# Editing a nanobody against FtsK

The nanobody covered a largely helical, acid-rich surface of the cell division protein FtsK from Bacillaceae. No assay was performed, and all structures and effects on binding are model predictions.

Target: MSDQYLSDEIAEKHYEEAKEFVIAMQAASVSMMQRRFRIGYMSAAKIIDCLEENGIIGPYEGSKPRKILIQK

Starting nanobody: QVQLVETGGGLVQTGGSLRLSCKASGRTSDIKAVGWFRQAPGKERDFVAKIVWRYDRTTYADSVKGRFTISRDNASNMVYLLMNNLKPEDTAVYYCAAIDIGRAVFSRPKNYDYWGQGTQVTVSS

Computed backbone of the complex, before any changes:
Amino acid sequence: MSDQYLSDEIAEKHYEEAKEFVIAMQAASVSMMQRRFRIGYMSAAKIIDCLEENGIIGPYEGSKPRKILIQK
Amino acid sequence: QVQLVETGGGLVQTGGSLRLSCKASGRTSDIKAVGWFRQAPGKERDFVAKIVWRYDRTTYADSVKGRFTISRDNASNMVYLLMNNLKPEDTAVYYCAAIDIGRAVFSRPKNYDYWGQGTQVTVSS
């Protein structure tokens, strides 16, 4: 595995737990992922990207919080 | 069962442009995302760009951001990669690949279920 995929690999590793966390908290942000998993910005941002791409959270809305698309 | 065919590769000078096309056929309703990857001799297959059907969200590798544009045409089952300001380091075989609707979307090659045969892009000095 090359270094170019390291942050992708970290995001994939944490994805399912991140999904559960976001659904439970009904909130999602890069800083939440950084604190929860003790990971850097790039990996945390990719977790957020993956959650959006997979329909767990809505798209970036500027100053507004991300919508959580899965109930509970 | 989905088939992907790439076209549009070729030889171009540094600073030039090419547009690659990926034609999807078969059970195309089973696709939720398409990515482009490239492989230079002796190197592993690298992520270039992807487009996800959800919101038409696009993602680019840092090395191509601002120069390449991925897009799709729903009506024709086509995905395009417009490559501008090409450099010798862009020389590679380019592959389109697709993620099945039942799978989670990610960016590494192992996450893609269907692959094209590849098209050669050569950028000369």

Numbering is sequential along each chain, not by an antibody scheme. Initially the binder's framework met target Q4 and Y5, CDR2 lay around target E53, and CDR3 reached from target Y5 to N54. Each step edited the template, the best design so far.

## Step 1: R57K/R103K

Binder R57 formed salt bridges with target D49, E52 and E53, while R103 grazed target N54. The predicted affinity exceeded that of the starting design, and this variant became the template. K57 bridged only D49 and E53, and K103 remained peripheral. Both charges were preserved, but the contacts did not explain the gain.

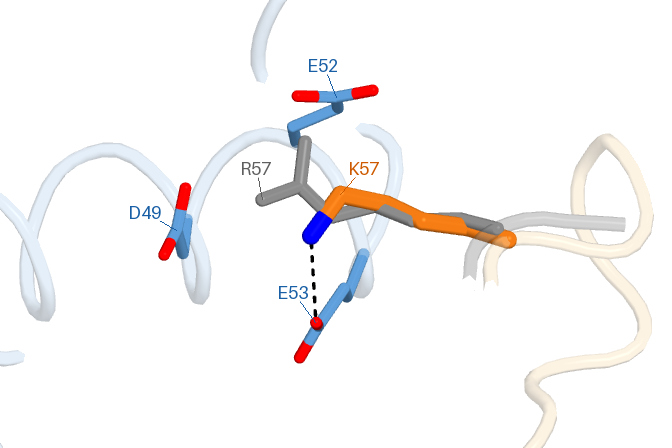
R57K beside target D49, E52 and E53, with the old side chain gray, the new one orange and target residues blue. Dashes in these pictures mark polar contacts in a single prediction; some don't hold up in repeat predictions, and the text doesn't count them.

## Step 2: R54I/Y55F

Binder R54 rested against target G55, and Y55 against target P59. Modelled affinity rose above the template's, and both edits were carried forward. I54 lay against target E53, while F55 spread over target E52, G58 and P59. Nonpolar side chains may suit this glycine- and proline-bearing edge.

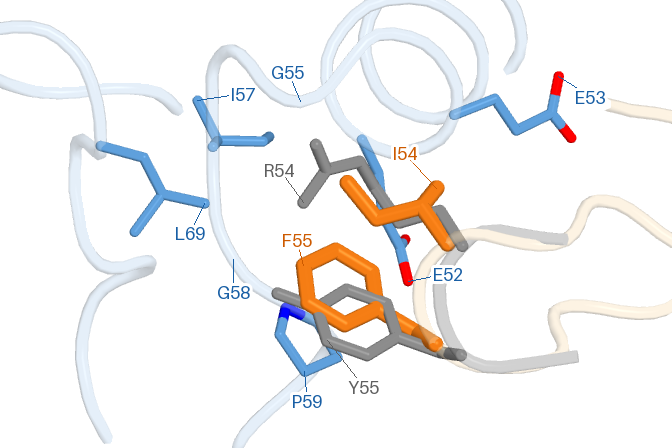
R54I and Y55F with target E52, E53, G55, G58 and P59.

## Step 3: F55Y/P109W

Binder F55 covered target E52, G58 and P59, and P109 sat against target Y5. The change was predicted to hurt binding severely. Y55 retained only P59, W109 found no stable partner, and framework hydrogen bonds to target Q4 and Y5 were lost. Removing proline may have disturbed the neighbouring framework contacts.

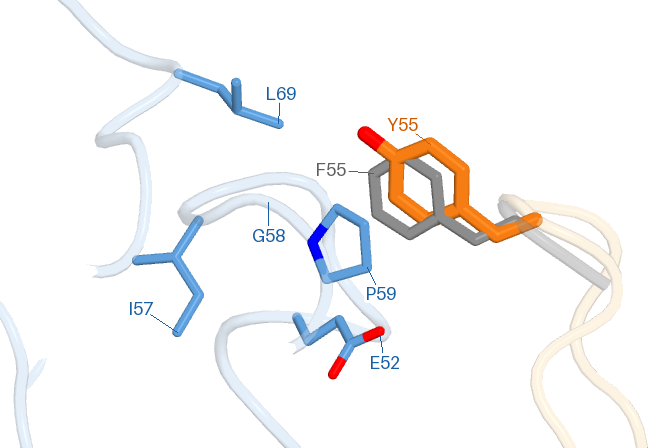
F55Y with target E52, G58 and P59.

## Step 4: V105I/S107R

Binder V105 touched target E53 and hydrogen-bonded through its backbone to target N54; S107 brushed target Y5 and D8. The variant was expected to lose affinity. I105 preserved valine's contacts. R107 formed salt bridges with target D8 and D49 but approached target K46, whose like charge may have offset them.

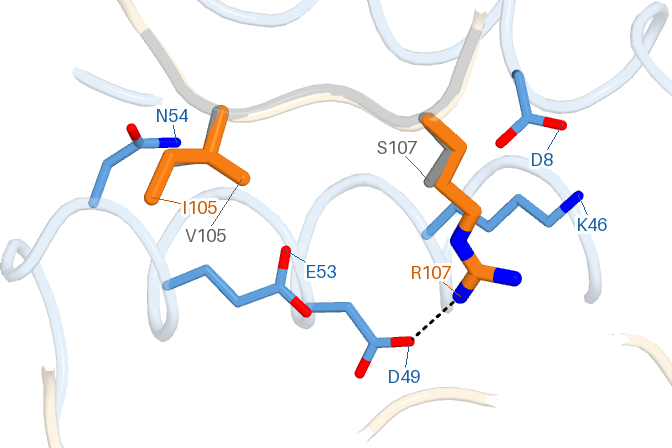
V105I and S107R with target D8, K46, D49, E53 and N54.

## Step 5: F106G/R108A

Binder F106 nestled against target E12, Y15 and C50. R108 lay along target Y5, D8 and E9 and formed a salt bridge with E12. Computed affinity trailed the template's by a wide margin, and no reliable pose emerged. Removing both large side chains probably stripped CDR3 of its main anchors.

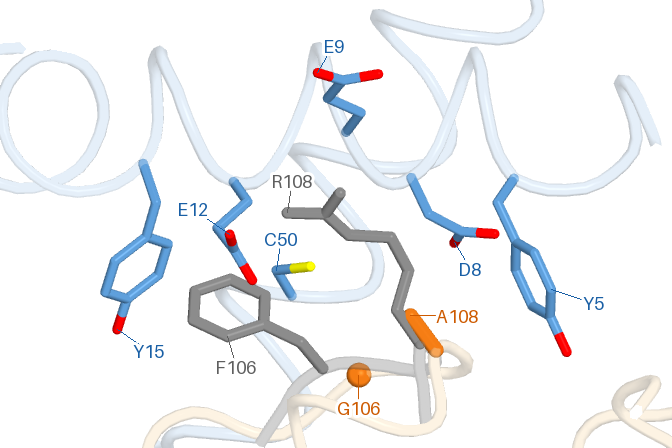
F106G and R108A, laid onto the earlier pose, with target Y5, D8, E9, E12, Y15 and C50.

## Step 6: I54D/K57N

Binder I54 touched target E53, and K57 paired with target D49 and E53. Predicted affinity sank far below the template's, and the model could not place the binder with confidence. Adding a negative charge while removing a positive one likely worked against this acidic patch.

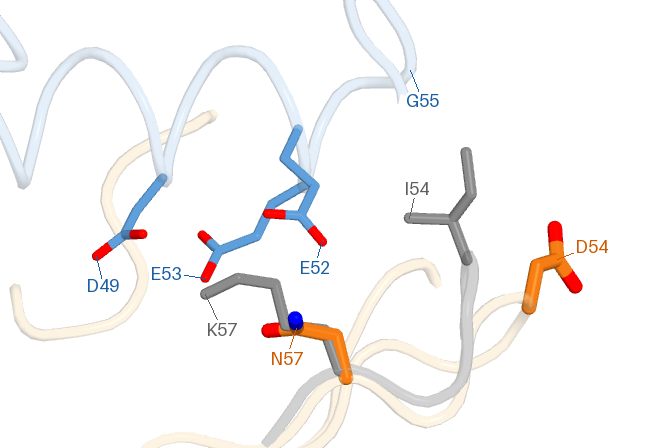
I54D and K57N, laid onto the earlier pose, with target D49, E52 and E53.

## Step 7: T59N/V105S

Binder T59 only skimmed target E53, whereas V105 engaged target E53 and N54. The change greatly hurt modelled binding. N59 made marginal contacts, and S105 lost valine's partners, instead grazing target D8, E12 and C50. This shift suggested that valine had helped seat CDR3, although T59N may also have contributed.

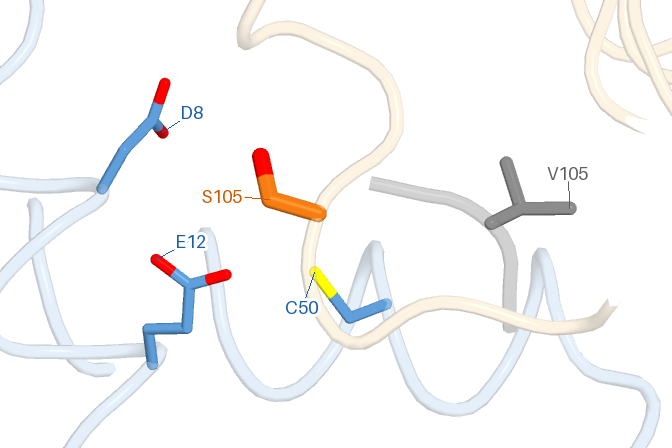
V105S, with the old binder laid onto the new pose, near target D8, E12 and C50.

## Step 8: A104T/S107N

Binder A104 had only faint contact with target N54, as did S107 with target Y5 and D8. The variant was predicted to gain affinity and became the template. T104 reached target Y15, and N107 hydrogen-bonded to target D8. Both apparently filled underused positions without adding charge, though their contributions were not separated.

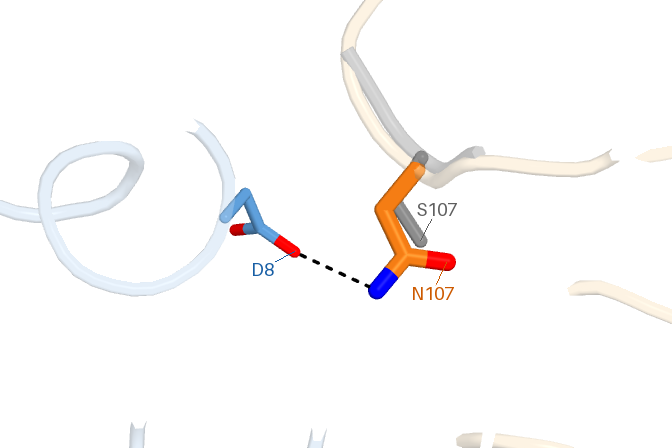
S107N with target D8.

## Step 9: F55N/R108G

Binder F55 now covered target E52, G58, P59 and L69, while R108 spanned target Y5 to E12. Computed affinity fell far short of the template's. N55 made a hydrogen bond to the backbone of target E52, and G108 scarcely reached target E12. That bond probably could not replace the lost packing and salt bridge.

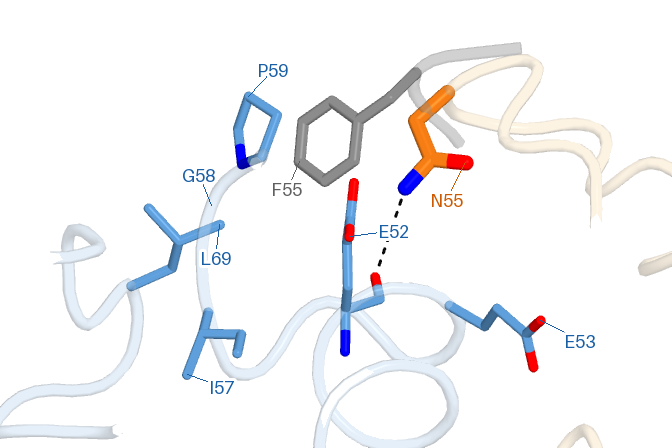
F55N with target E52, G58, P59 and L69.

## Step 10: F55W/F106L

Binder F55 occupied the patch around target P59, and F106 met target E12, Y15 and C50. Modelled affinity dropped below the template's. W55 lost target G58, and L106 lost target Y15. Both remained hydrophobic, which suggested that shape also mattered at one or both sites.

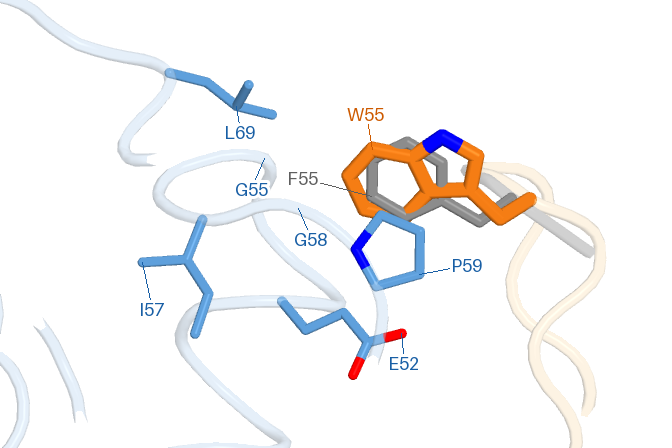
F55W with target E52, G58, P59 and L69.

## Step 11: F55G/K57Y

Binder F55 lay over the target's P59 loop, and K57 bridged target D49 and E53. The change was predicted to hurt binding. G55 had no lasting contact, while Y57 leaned against target E52 and E53 without a charge to pair with them. Tyrosine's packing may have partly cushioned these losses.

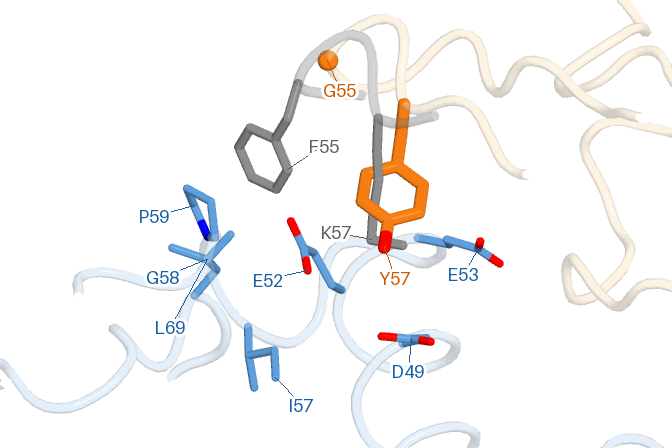
F55G and K57Y with target D49, E52, E53, P59 and L69.

## Step 12: T104I/R108F

Binder T104 touched target Y15, and R108 combined broad packing with a salt bridge to target E12. The variant was expected to lose affinity. I104 kept Y15, and F108 covered target Y5, D8, E9 and E12, but the salt bridge and some framework hydrogen bonds disappeared. Bulk apparently replaced only part of arginine's role.

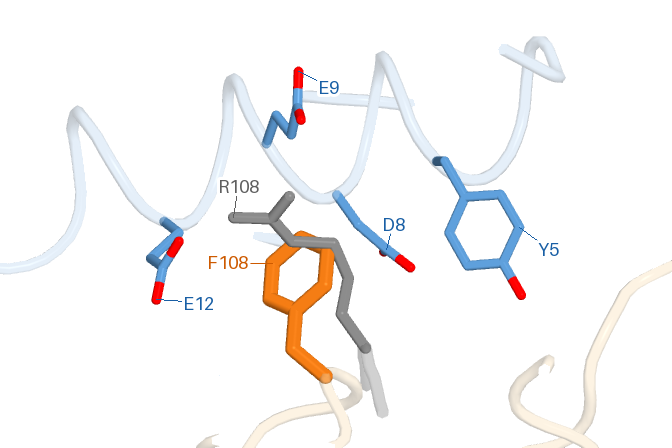
R108F with target Y5, D8, E9 and E12.

## Step 13: P109L/N111V

Binder P109 rested against target Y5, and N111 was marginally in touch with target E12. Predicted affinity lagged far behind the template's. Neither new residue held a target contact, and binder R45 lost its backbone hydrogen bond to Y5. As in step 3, proline's ring may have been needed to shape this corner.

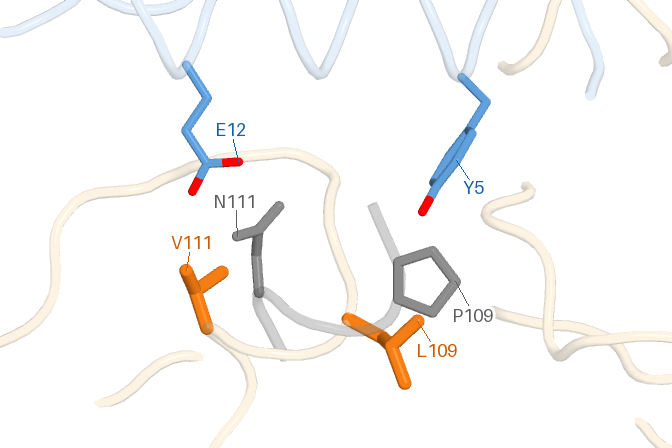
P109L and N111V with target Y5 and E12.

## Step 14: T59N/R108Y

In this template, binder T59 hydrogen-bonded to target E53, and R108 paired with target E12. Computed affinity sank far below the template's. Y108 hydrogen-bonded to E12 and the backbone of target D8 and E9, but N59 hardly reached E53, and binder K57 lost its salt bridge there. Neutral hydrogen bonds probably could not offset the lost charge pairs.

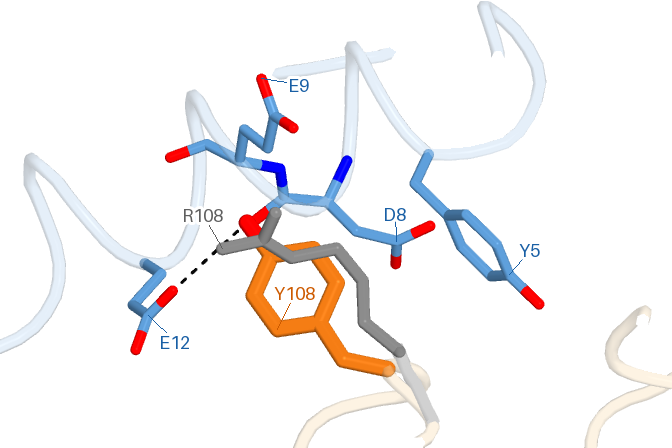
R108Y with target Y5, D8, E9 and E12.

## Step 15: K50Y/N111Q

Binder K50 formed a salt bridge with target E53, while N111 brushed target E12. The change sharply hurt predicted binding and left the pose uncertain. Loss of the lysine's charge seemed a likelier cause than the conservative edit at 111, although neither was tested alone.

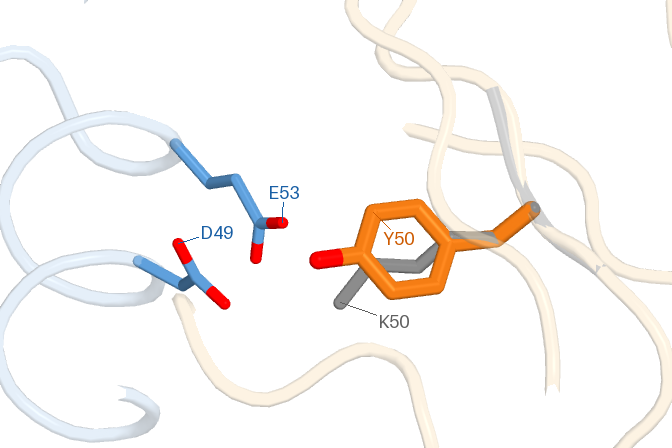
K50Y, laid onto the earlier pose, with target D49 and E53.

## Step 16: K50L/N111K

Binder K50 paired with target E53, and N111 sat at the fringe of target E12. The variant was predicted to lose much of its affinity. K111 settled against E12, but L50 only grazed E53, and binder K57 swapped that partner for target E52. This again suggested that E53 needed a positive charge at binder position 50.

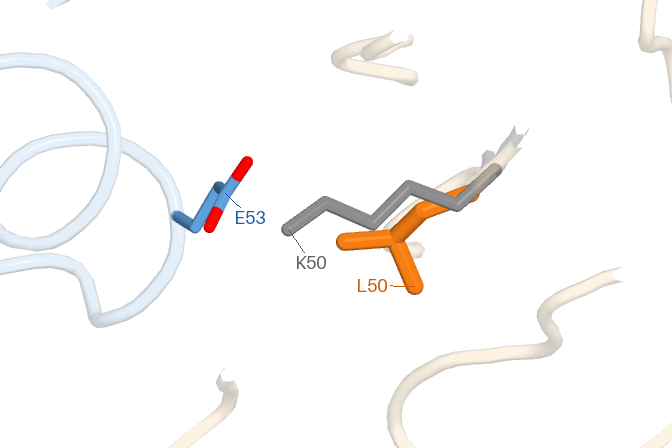
K50L with target E53.

## Step 17: T59S/P109L

Binder T59 hydrogen-bonded to target E53, and P109 adjoined target Y5. Modelled affinity trailed the template's greatly. S59 preserved the hydrogen bond, whereas L109 lost Y5 and the framework's contacts with target S2 and Q4 were disrupted. The proline replacement was therefore the more likely cause.

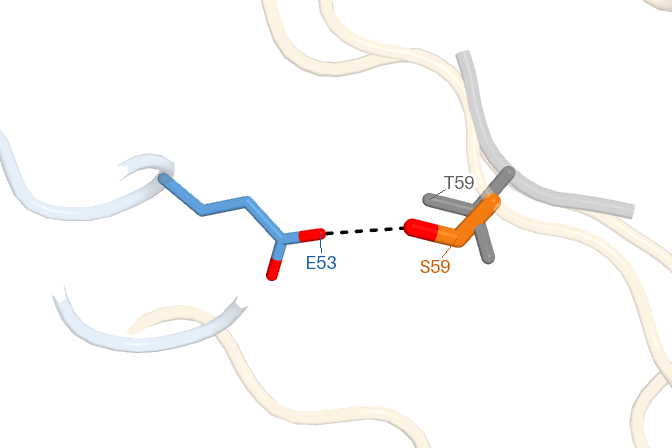
T59S with target E53.

## The final design

The step 8 template was best overall, carrying R54I/Y55F/R57K/R103K/A104T/S107N. Its predicted affinity was far above the starting design's, and its modelled interface was confident.

Final nanobody: QVQLVETGGGLVQTGGSLRLSCKASGRTSDIKAVGWFRQAPGKERDFVAKIVWIFDKTTYADSVKGRFTISRDNASNMVYLLMNNLKPEDTAVYYCAAIDIGKTVFNRPKNYDYWGQGTQVTVSS

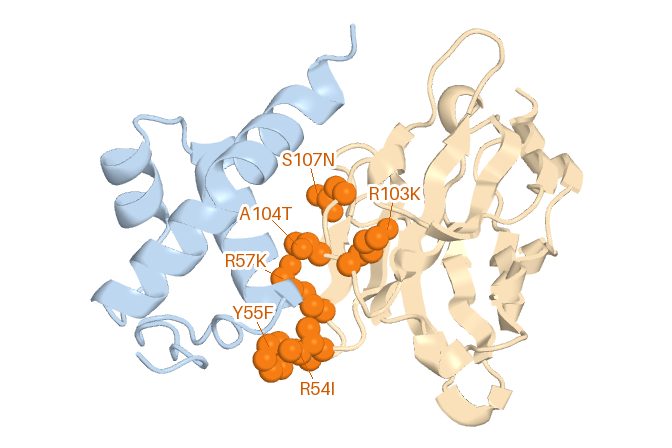
The final complex, with the target pale blue, the binder pale orange and side chains that differ from the start as orange spheres.

## What the predictions favored

Because edits came in pairs, preferences at single positions remained inferences. In CDR2, the predictions favored positive charges at binder 50 and 57 and a hydroxyl at 59, all around target E53. They also favored nonpolar I54 and F55, the latter over target P59 and L69.

In CDR3, they favored binder V105 against target E53 and N54, aromatic F106 against target Y15 and C50, and positive R108 opposite target E12. Modest, neutral T104 and N107 suited target Y15 and D8. Binder P109 and framework residues 44 to 47 held the target's N-terminal segment around Y5.

The predictions disfavored replacing binder P109, neutralizing K50, K57 or R108, shrinking the phenylalanines, or introducing asparagine at 59. Acid at binder 54, facing target E53, and arginine at 107, near target K46, also appeared best avoided.